# Mutations in an antibody Fv modelled against a DUF7344 protein

The starting design is an antibody Fv whose heavy and light chains both meet the target, a DUF7344 domain-containing protein from Halobacteriales. All structures are predicted, and every binding outcome is computed from those models rather than measured.

Target sequence: MSVTEGYKPAEVHALLGNQRRFLVVEYLSMFDSGVDVEVRHVARVIRAVETGTPPHRIGADEYESAYNGLIQRHLPRLASAGLVEYDEQRKEIRVTDRLNQYAMVCAFTKSVSLGEPDE

Starting design: VH: EVQLQQSGVELVRAGSSVKMSCKASGYTFTDDAINWVKQRPGQGLEWIGYNYALFDATTYNEKFKGKTTLTVDKSSNTAYMQLRSLTSEDSAVYFCARGELSVLPLIFDYWGQGTTLTVSS VL: DIQMTQIPSSLSASLGDRVSISCRASQDINIVLNWYQQKPDGTIKLLIYFASRLHSGVPSRFSGSGSGTDYSLTISNLEQEDIATYFCQQGYKRPATFGGGTKLEIK

Computed backbone of the complex, before any changes:
Amino acid sequence: MSVTEGYKPAEVHALLGNQRRFLVVEYLSMFDSGVDVEVRHVARVIRAVETGTPPHRIGADEYESAYNGLIQRHLPRLASAGLVEYDEQRKEIRVTDRLNQYAMVCAFTKSVSLGEPDE
Amino acid sequence: EVQLQQSGVELVRAGSSVKMSCKASGYTFTDDAINWVKQRPGQGLEWIGYNYALFDATTYNEKFKGKTTLTVDKSSNTAYMQLRSLTSEDSAVYFCARGELSVLPLIFDYWGQGTTLTVSS
Amino acid sequence: DIQMTQIPSSLSASLGDRVSISCRASQDINIVLNWYQQKPDGTIKLLIYFASRLHSGVPSRFSGSGSGTDYSLTISNLEQEDIATYFCQQGYKRPATFGGGTKLEIK
Repeated sequence: MSVTEGYKPAEVHALLGNQRRFLVVEYLSMFDSGVDVEVRHVARVIRAVETGTPPHRIGADEYESAYNGLIQRHLPRLASAGLVEYDEQRKEIRVTDRLNQYAMVCAFTKSVSLGEPDE
Repeated sequence: EVQLQQSGVELVRAGSSVKMSCKASGYTFTDDAINWVKQRPGQGLEWIGYNYALFDATTYNEKFKGKTTLTVDKSSNTAYMQLRSLTSEDSAVYFCARGELSVLPLIFDYWGQGTTLTVSS
Repeated sequence: DIQMTQIPSSLSASLGDRVSISCRASQDINIVLNWYQQKPDGTIKLLIYFASRLHSGVPSRFSGSGSGTDYSLTISNLEQEDIATYFCQQGYKRPATFGGGTKLEIK
């Protein structure tokens, strides 16, 4: 069974179509499968990237916007795709094997483009 | 042209610490992780870990967690590796390398020239 | 950790020859297999990634193949500049792991 099995190009593009959702997947790919990460932590990291400020300096309004977007839109969609296990009560995200496979599929798709410069 | 310039040769005593640097140029530093790799004489290569400057976050090979600290300074496009509690087993050449496609899959497309560390008793 | 077994450990060949280096993983690594060249001065560069894709600037006499657990690097029409040690490396799972290397000499 290859690492790309179960993912199609159109499915990959749909999940990556939102910049915040892309950053969430990219950040979570730094963790091993089975690790739990707090939504609050992810929200601060993602917003820091979006605003160019250190995570510990993210203001309350900026944090709240990122946090609400994650819990209302992005985490439910990632969970329905099986990329994360989202615990709505604890506000925790469990990284899955499928998320790591998704990250590799994205990288493989990009490397086809990067490995062949404009010809 | 992507370039990774590493700091010079280190000769240190056992029990001490050392911090070596890897200055990146020719690309957007926050786009890719900087990995560190150890090569002992006559031995293969061992992956130590990376710091991903985009998130200012680090992942370690478990084998090296108690030995190393990986950091970055985004303002100078420089990655650092600190080795502590040095022993003769730490004598090696240490390379930094850019992760071409982020942090997974691990593909090291450009390498620094290596920093030789010799630990004396 | 995924163990990488690389054969042979050393190789002597003539200019113009075709040589192959074998790399076996202890489990399926789904073509996430890279090849590196370390010149005698110690400098390292990427040759091939994803088992068969040539990195920018690498001569076409280098090629890679394989899937699952078994991979190979082939160097055709050997040149003097190909004197080096070659390493395979899996990037499928952390920690990344390397083969033991193949030292190539031109006789």

Binder residues carry the prefix H: (heavy) or L: (light), and target residues have none. Numbering is sequential along each chain and follows no antibody scheme.

The Fv sits on a largely helical surface. In CDR-H2, H:Y52 hydrogen-bonds to E26, H:L54 and H:F55 lie against V49 and its surroundings, and H:Y50, H:A57 and H:T59 gather around M30. CDR-H3 reaches M30, N100, M104 and A107, while CDR-L2 covers F108, S111 and V112. In CDR-L3, L:Y92 meets M104 and L:R94 forms a salt bridge with D32. Each round mutates the best design so far, the incumbent, and is judged against it.

## Round 1: H:L54V

The H:L54V variant is predicted to associate far less readily than the incumbent. In CDR-H2, H:L54 rests against V49, whereas the valine variant cannot be placed reliably on the target. Valine is shorter and branches next to the backbone, so it may fall short of V49 or strain the loop.

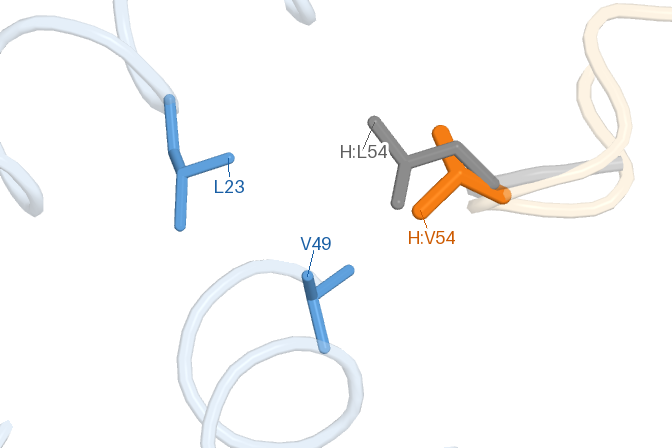
H:L54V overlaid on the earlier pose near L23 and V49, with the old side chain gray, the new one orange and target residues blue. These views use one predicted model apiece and draw its polar contacts as dashes; the discussion ignores those that don't recur across predictions.

## Round 2: L:R53N

Set against the incumbent, L:R53N shows greatly inferior predicted binding. The CDR-L2 arginine lies along F108 and V112 and hydrogen-bonds to S111; with asparagine, no dependable complex emerges. Asparagine can form hydrogen bonds, but probably lacks the length to cover the nonpolar surface and reach S111.

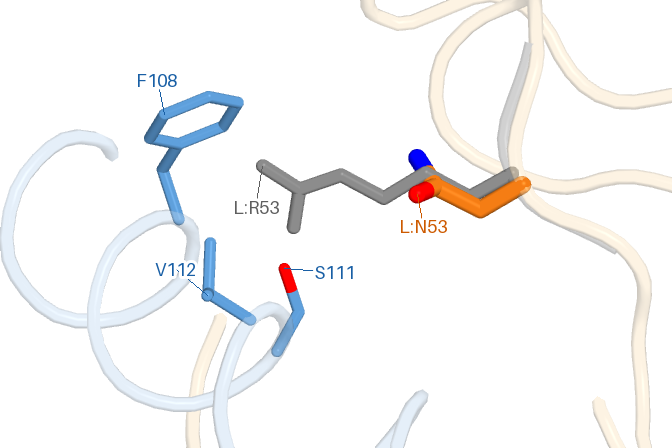
L:R53N overlaid on the earlier pose, with F108, S111 and V112.

## Round 3: L:R53G

With L:R53G, the binder is expected to hold the target less avidly. The contacts with F108, V112 and S111 disappear along with the side chain, and the Fv adopts a different pose in which the glycine only grazes P54. This suggests that arginine helps set the original orientation.

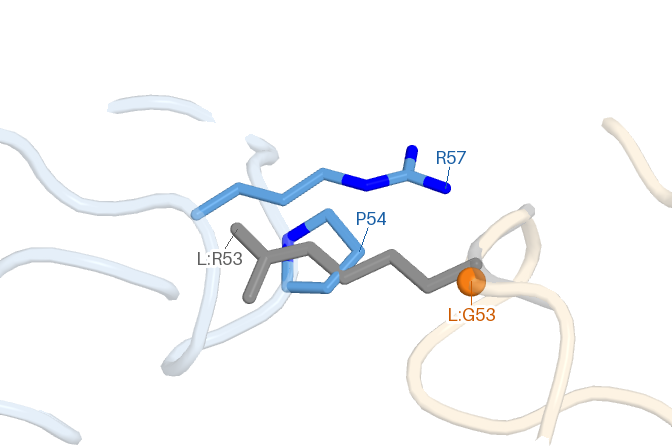
L:R53G near P54 and R57, with the old binder overlaid on the new pose.

## Round 4: L:R53T

For L:R53T, the prediction is a large impairment. Threonine offers a hydroxyl and a methyl group in place of the arginine spanning F108, S111 and V112, and the binding mode becomes uncertain. Like asparagine and glycine, it is short and uncharged, so reach, charge or both may matter here. The starting design remains the incumbent.

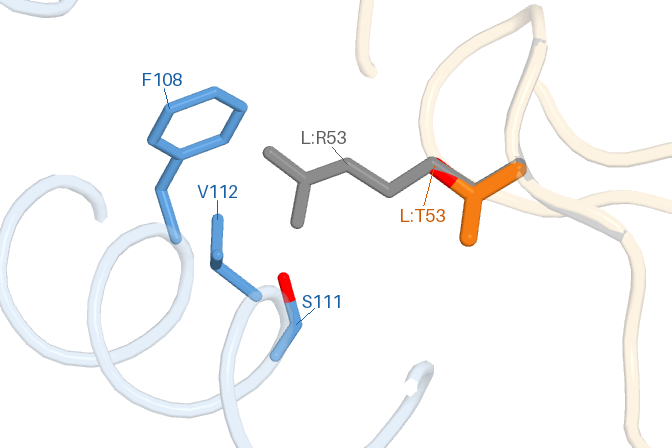
L:R53T overlaid on the earlier pose, beside F108, S111 and V112.

## Round 5: L:N30H

The L:N30H variant is modelled to associate about as readily as the incumbent. In CDR-L1, asparagine only brushes M1 and V3; histidine settles against both and hydrogen-bonds to the M1 backbone. L:F50 also gains contact with A107, and L:R53 lies closer against S111. Chain ends are often mobile, which may be why holding the N-terminus brings no clear benefit. The mutation is not retained.

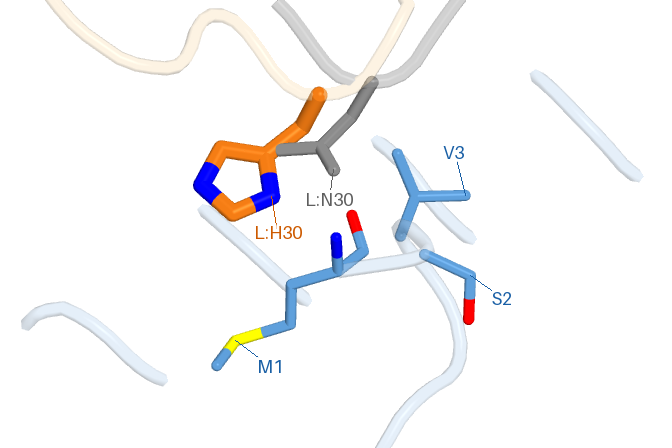
L:N30H beside M1, S2 and V3.

## Round 6: H:P105L

Compared with the incumbent, H:P105L has superior predicted binding. In CDR-H3, proline contacts M104 and A107, while leucine contacts A103 and M104. Neighbouring contacts shift too: H:V103 and H:L104 gain S29, and H:L104 reaches L99, although H:L104 and L:Y92 lose M104. Leucine plausibly fills this nonpolar helical face better, and removing the proline ring may let the loop settle. The variant becomes the incumbent.

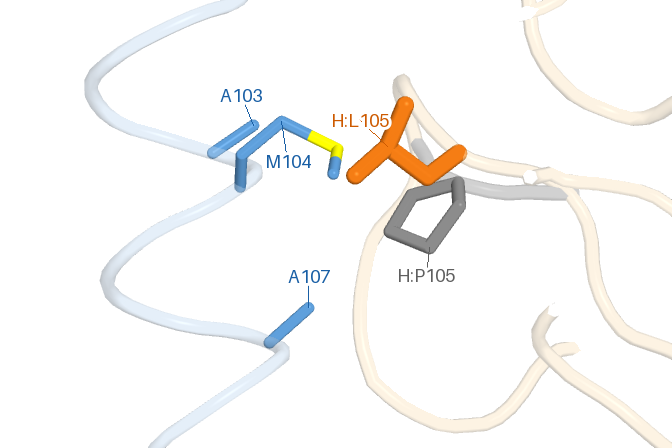
H:P105L with A103, M104 and A107.

## Round 7: H:Y52I

With H:Y52I, the binder is expected to bind far less avidly. The CDR-H2 tyrosine hydrogen-bonds to E26 and lies against M30, and its replacement leaves the complex without a trustworthy model. Isoleucine is nonpolar but has neither ring nor hydroxyl, so it probably leaves the E26 carboxylate short of a partner.

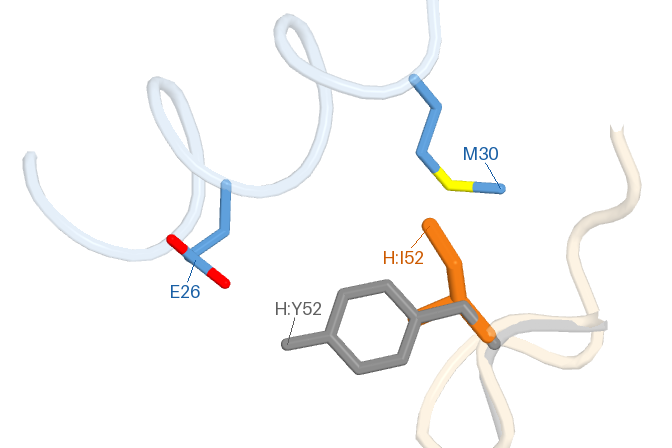
H:Y52I overlaid on the earlier pose, with E26 and M30.

## Round 8: H:L54R

The forecast for H:L54R is a large impairment. H:L54 now makes only glancing contact with L23 and V49, yet the arginine variant finds no convincing placement. A long, charged side chain is probably ill suited to this nonpolar patch. Together with valine, the result suggests a need for leucine's particular shape, though such light contacts do not explain the size of the effect.

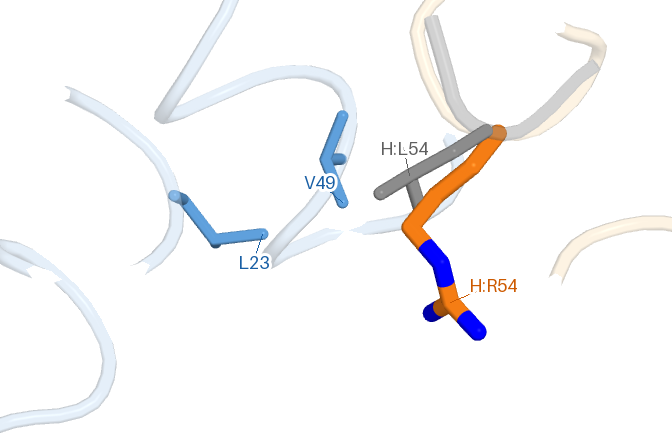
H:L54R overlaid on the earlier pose, near L23 and V49.

## Round 9: H:L105M

The H:L105M variant is predicted to associate about as readily as the incumbent. Methionine keeps leucine's contact with M104 but not with A103. Contacts between H:L101 and A107, H:L104 and L99, and L:V32 and M104 also lapse, at no evident cost. A flexible hydrophobic side chain against M104 appears sufficient, and leucine stays.

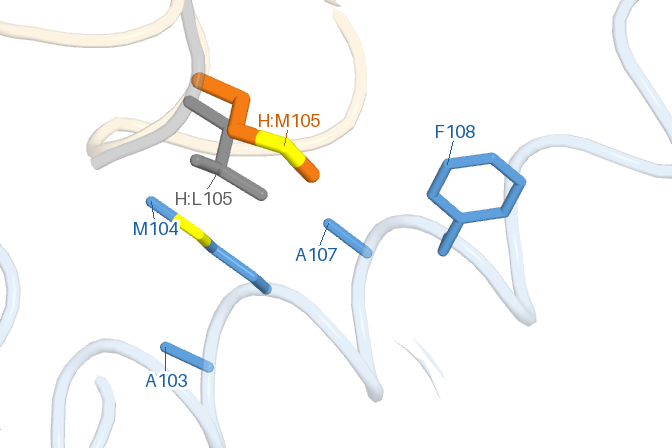
H:L105M among A103, M104, A107 and F108.

## Round 10: L:F50Y

Against the incumbent, the computed binding of L:F50Y is inferior. The CDR-L2 phenylalanine contacts A107 and S111, whereas tyrosine contacts F108 and S111. L:R53 loses its hydrogen bond to S111, H:L104 leaves L99 and H:L105 leaves A103. The added hydroxyl may be hard to accommodate against this helix, displacing the ring and its neighbours.

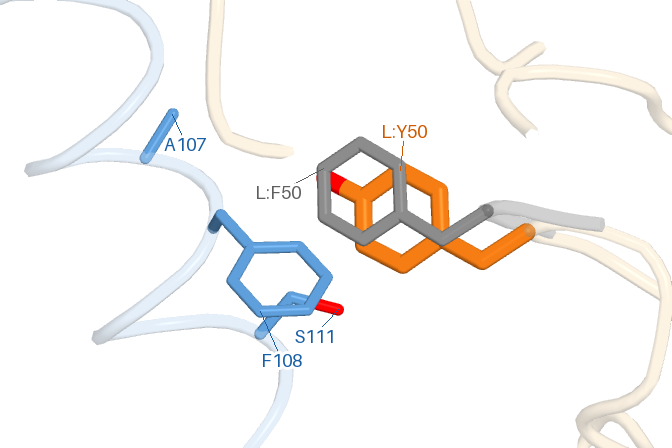
L:F50Y with A107, F108 and S111.

## Round 11: H:F55Q

With H:F55Q, the binder is predicted to bind far less avidly. The CDR-H2 phenylalanine nestles among L23, E26, Y27, V45 and V49, bridging helical segments; the glutamine variant has no well-defined binding mode. A flexible, polar amide is probably a poor substitute for a ring in this mostly hydrophobic pocket.

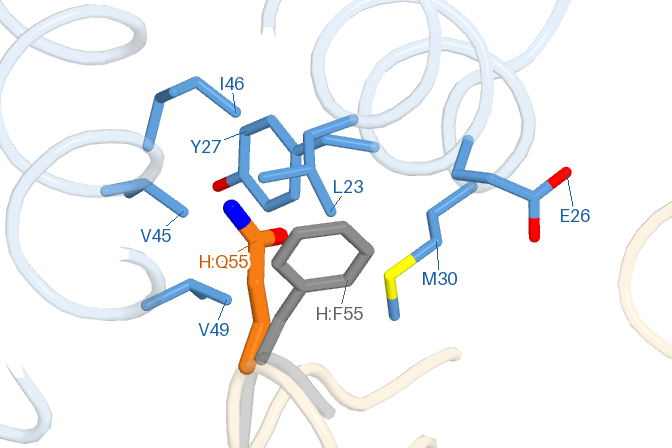
H:F55Q overlaid on the earlier pose, among L23, E26, Y27, M30, V45, I46 and V49.

## Round 12: H:L101T

For H:L101T, modelling points to an impairment. The CDR-H3 leucine rests against A107 and K110, and its backbone hydrogen-bonds to K110. Threonine keeps only the packing against K110. L:Y92 regains M104, but L:R53 loses its hydrogen bond to S111. The shorter, more polar side chain likely seats the loop less well along the helix.

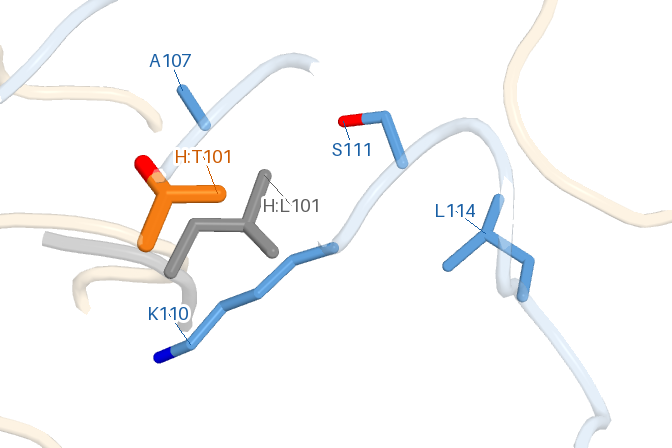
H:L101T beside A107, K110, S111 and L114.

## Round 13: H:V103L

The H:V103L variant is expected to associate far less readily than the incumbent. Valine in CDR-H3 sits against S29, while leucine leaves the placement of the Fv unresolved. Both are hydrophobic, so shape is the likely cause: the longer side chain may crowd the helix.

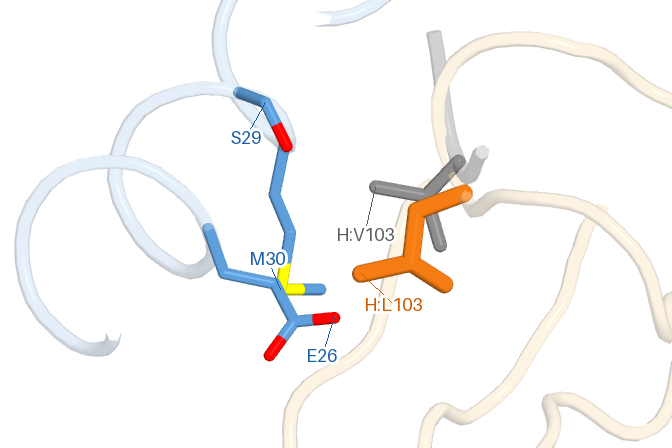
H:V103L overlaid on the earlier pose, with E26, S29 and M30.

## Round 14: L:N30I

Set beside the incumbent, L:N30I is inferior in predicted binding. Asparagine skims V3 and M104, and isoleucine makes no persistent target contact. Elsewhere, H:Y52 gains packing against E26, H:V103 against M30 and L:Y92 against M104, while H:L104 loses L99, H:L105 loses A103 and L:V32 loses M104. Similar losses were tolerated in round 9, so they do not clearly explain the result. Since histidine was tolerated on the starting design, this peripheral position may prefer a polar residue.

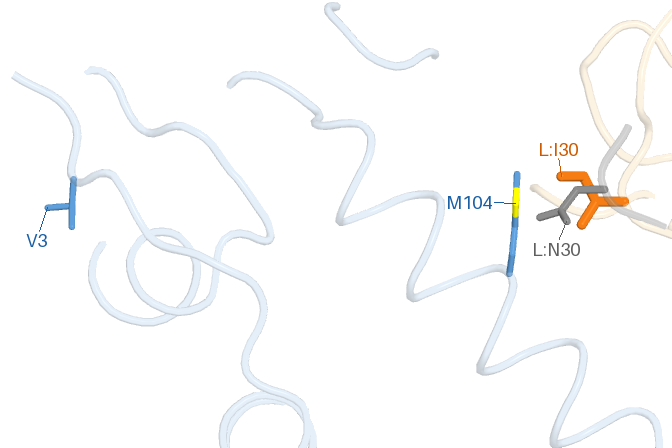
L:N30I near V3 and M104.

## Round 15: H:S102M

With H:S102M, the binder is modelled to bind far less avidly. In CDR-H3, serine scarcely meets A103, whereas methionine extends to E26, A103, C106 and A107, and H:V103 loses S29. More contact need not mean a better fit: the larger side chain may wedge between the helices and lift the adjacent loop away.

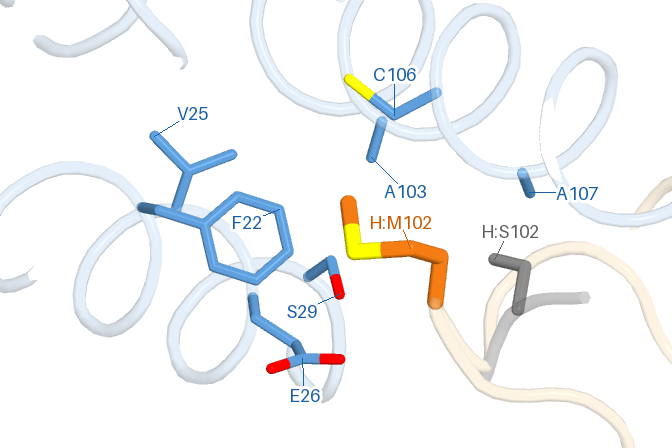
H:S102M among F22, V25, E26, S29, A103, C106 and A107.

## Round 16: H:E100G

The prediction for H:E100G is an improvement. The CDR-H3 glutamate lies against L114, and glycine has no lasting target contact. H:L54 now packs against L23 and L:Y49 hydrogen-bonds to S111, while H:L104 loses A103 and L:V32 loses M104. Removing a charge from beside a hydrophobic residue may help, as may glycine's backbone freedom; this mutation cannot separate the two. The variant becomes the incumbent.

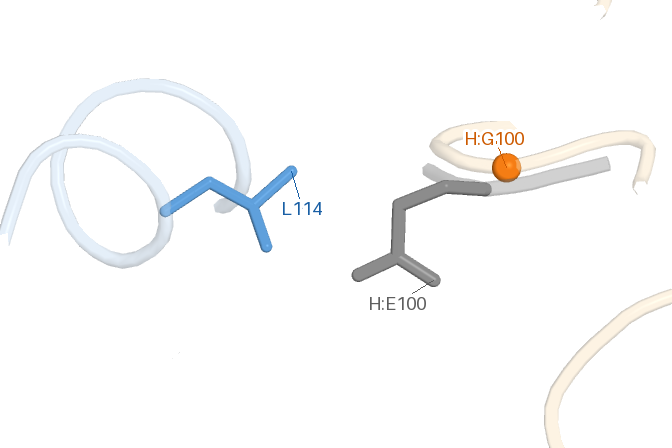
H:E100G beside L114.

## Round 17: L:Y92H

The L:Y92H variant is computed to associate about as readily as the incumbent. In CDR-L3, tyrosine lies against N100, which the smaller histidine ring only just reaches. That contact therefore seems to contribute little, and the mutation is not retained.

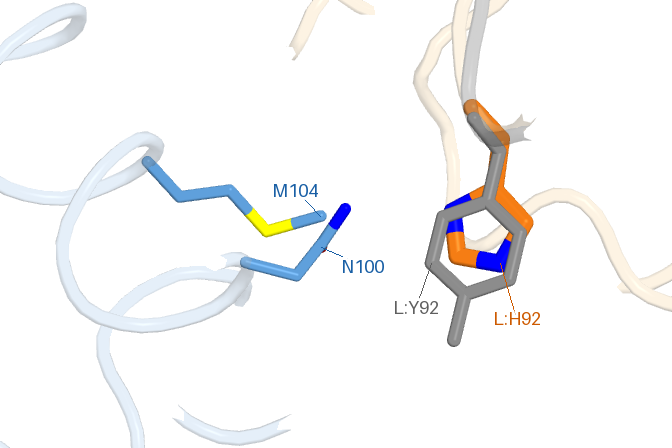
L:Y92H with N100 and M104.

## The final design

The best design is H:E100G/H:P105L, which is predicted to bind far better than the start, with a confidently modelled interface. Both mutations lie in CDR-H3, and each gave a predicted gain in its own round.

Final design: VH: EVQLQQSGVELVRAGSSVKMSCKASGYTFTDDAINWVKQRPGQGLEWIGYNYALFDATTYNEKFKGKTTLTVDKSSNTAYMQLRSLTSEDSAVYFCARGGLSVLLLIFDYWGQGTTLTVSS VL: DIQMTQIPSSLSASLGDRVSISCRASQDINIVLNWYQQKPDGTIKLLIYFASRLHSGVPSRFSGSGSGTDYSLTISNLEQEDIATYFCQQGYKRPATFGGGTKLEIK

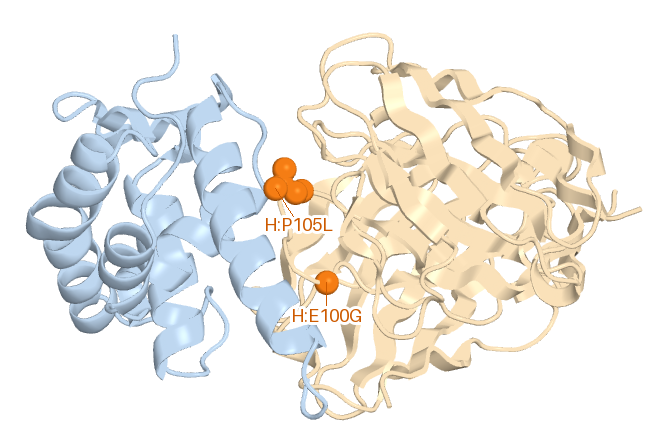
The whole final complex, with the target pale blue, the binder pale orange and the H:E100G/H:P105L positions marked by orange spheres.

## What the target wants from a binder

Around L23, E26, Y27, V45 and V49, the predictions favor an aromatic ring at H:55, leucine at H:54 and a tyrosine at H:52 that can hydrogen-bond to E26. H:Y50, H:A57 and H:T59 at M30, and L:R94 at S29, F31 and D32, are part of both the starting and final interfaces, but are untested.

Along the helical face from L99 to S111, they favor hydrophobic side chains of the right size: leucine at H:101, leucine or methionine at H:105, and phenylalanine over tyrosine at L:50. Arginine is preferred at L:53, beside F108. The rest of CDR-H3 appears to need restraint, with glycine over glutamate at H:100, a small residue at H:102 and valine at H:103.

The models argue against polar or charged groups in the hydrophobic patches, shortening H:L54 or L:R53, and enlarging H:S102 or H:V103. At the rim, they tolerate histidine at L:30 or L:92, disfavor isoleucine at L:30, and show no clear reward for added contact with the target's N-terminus.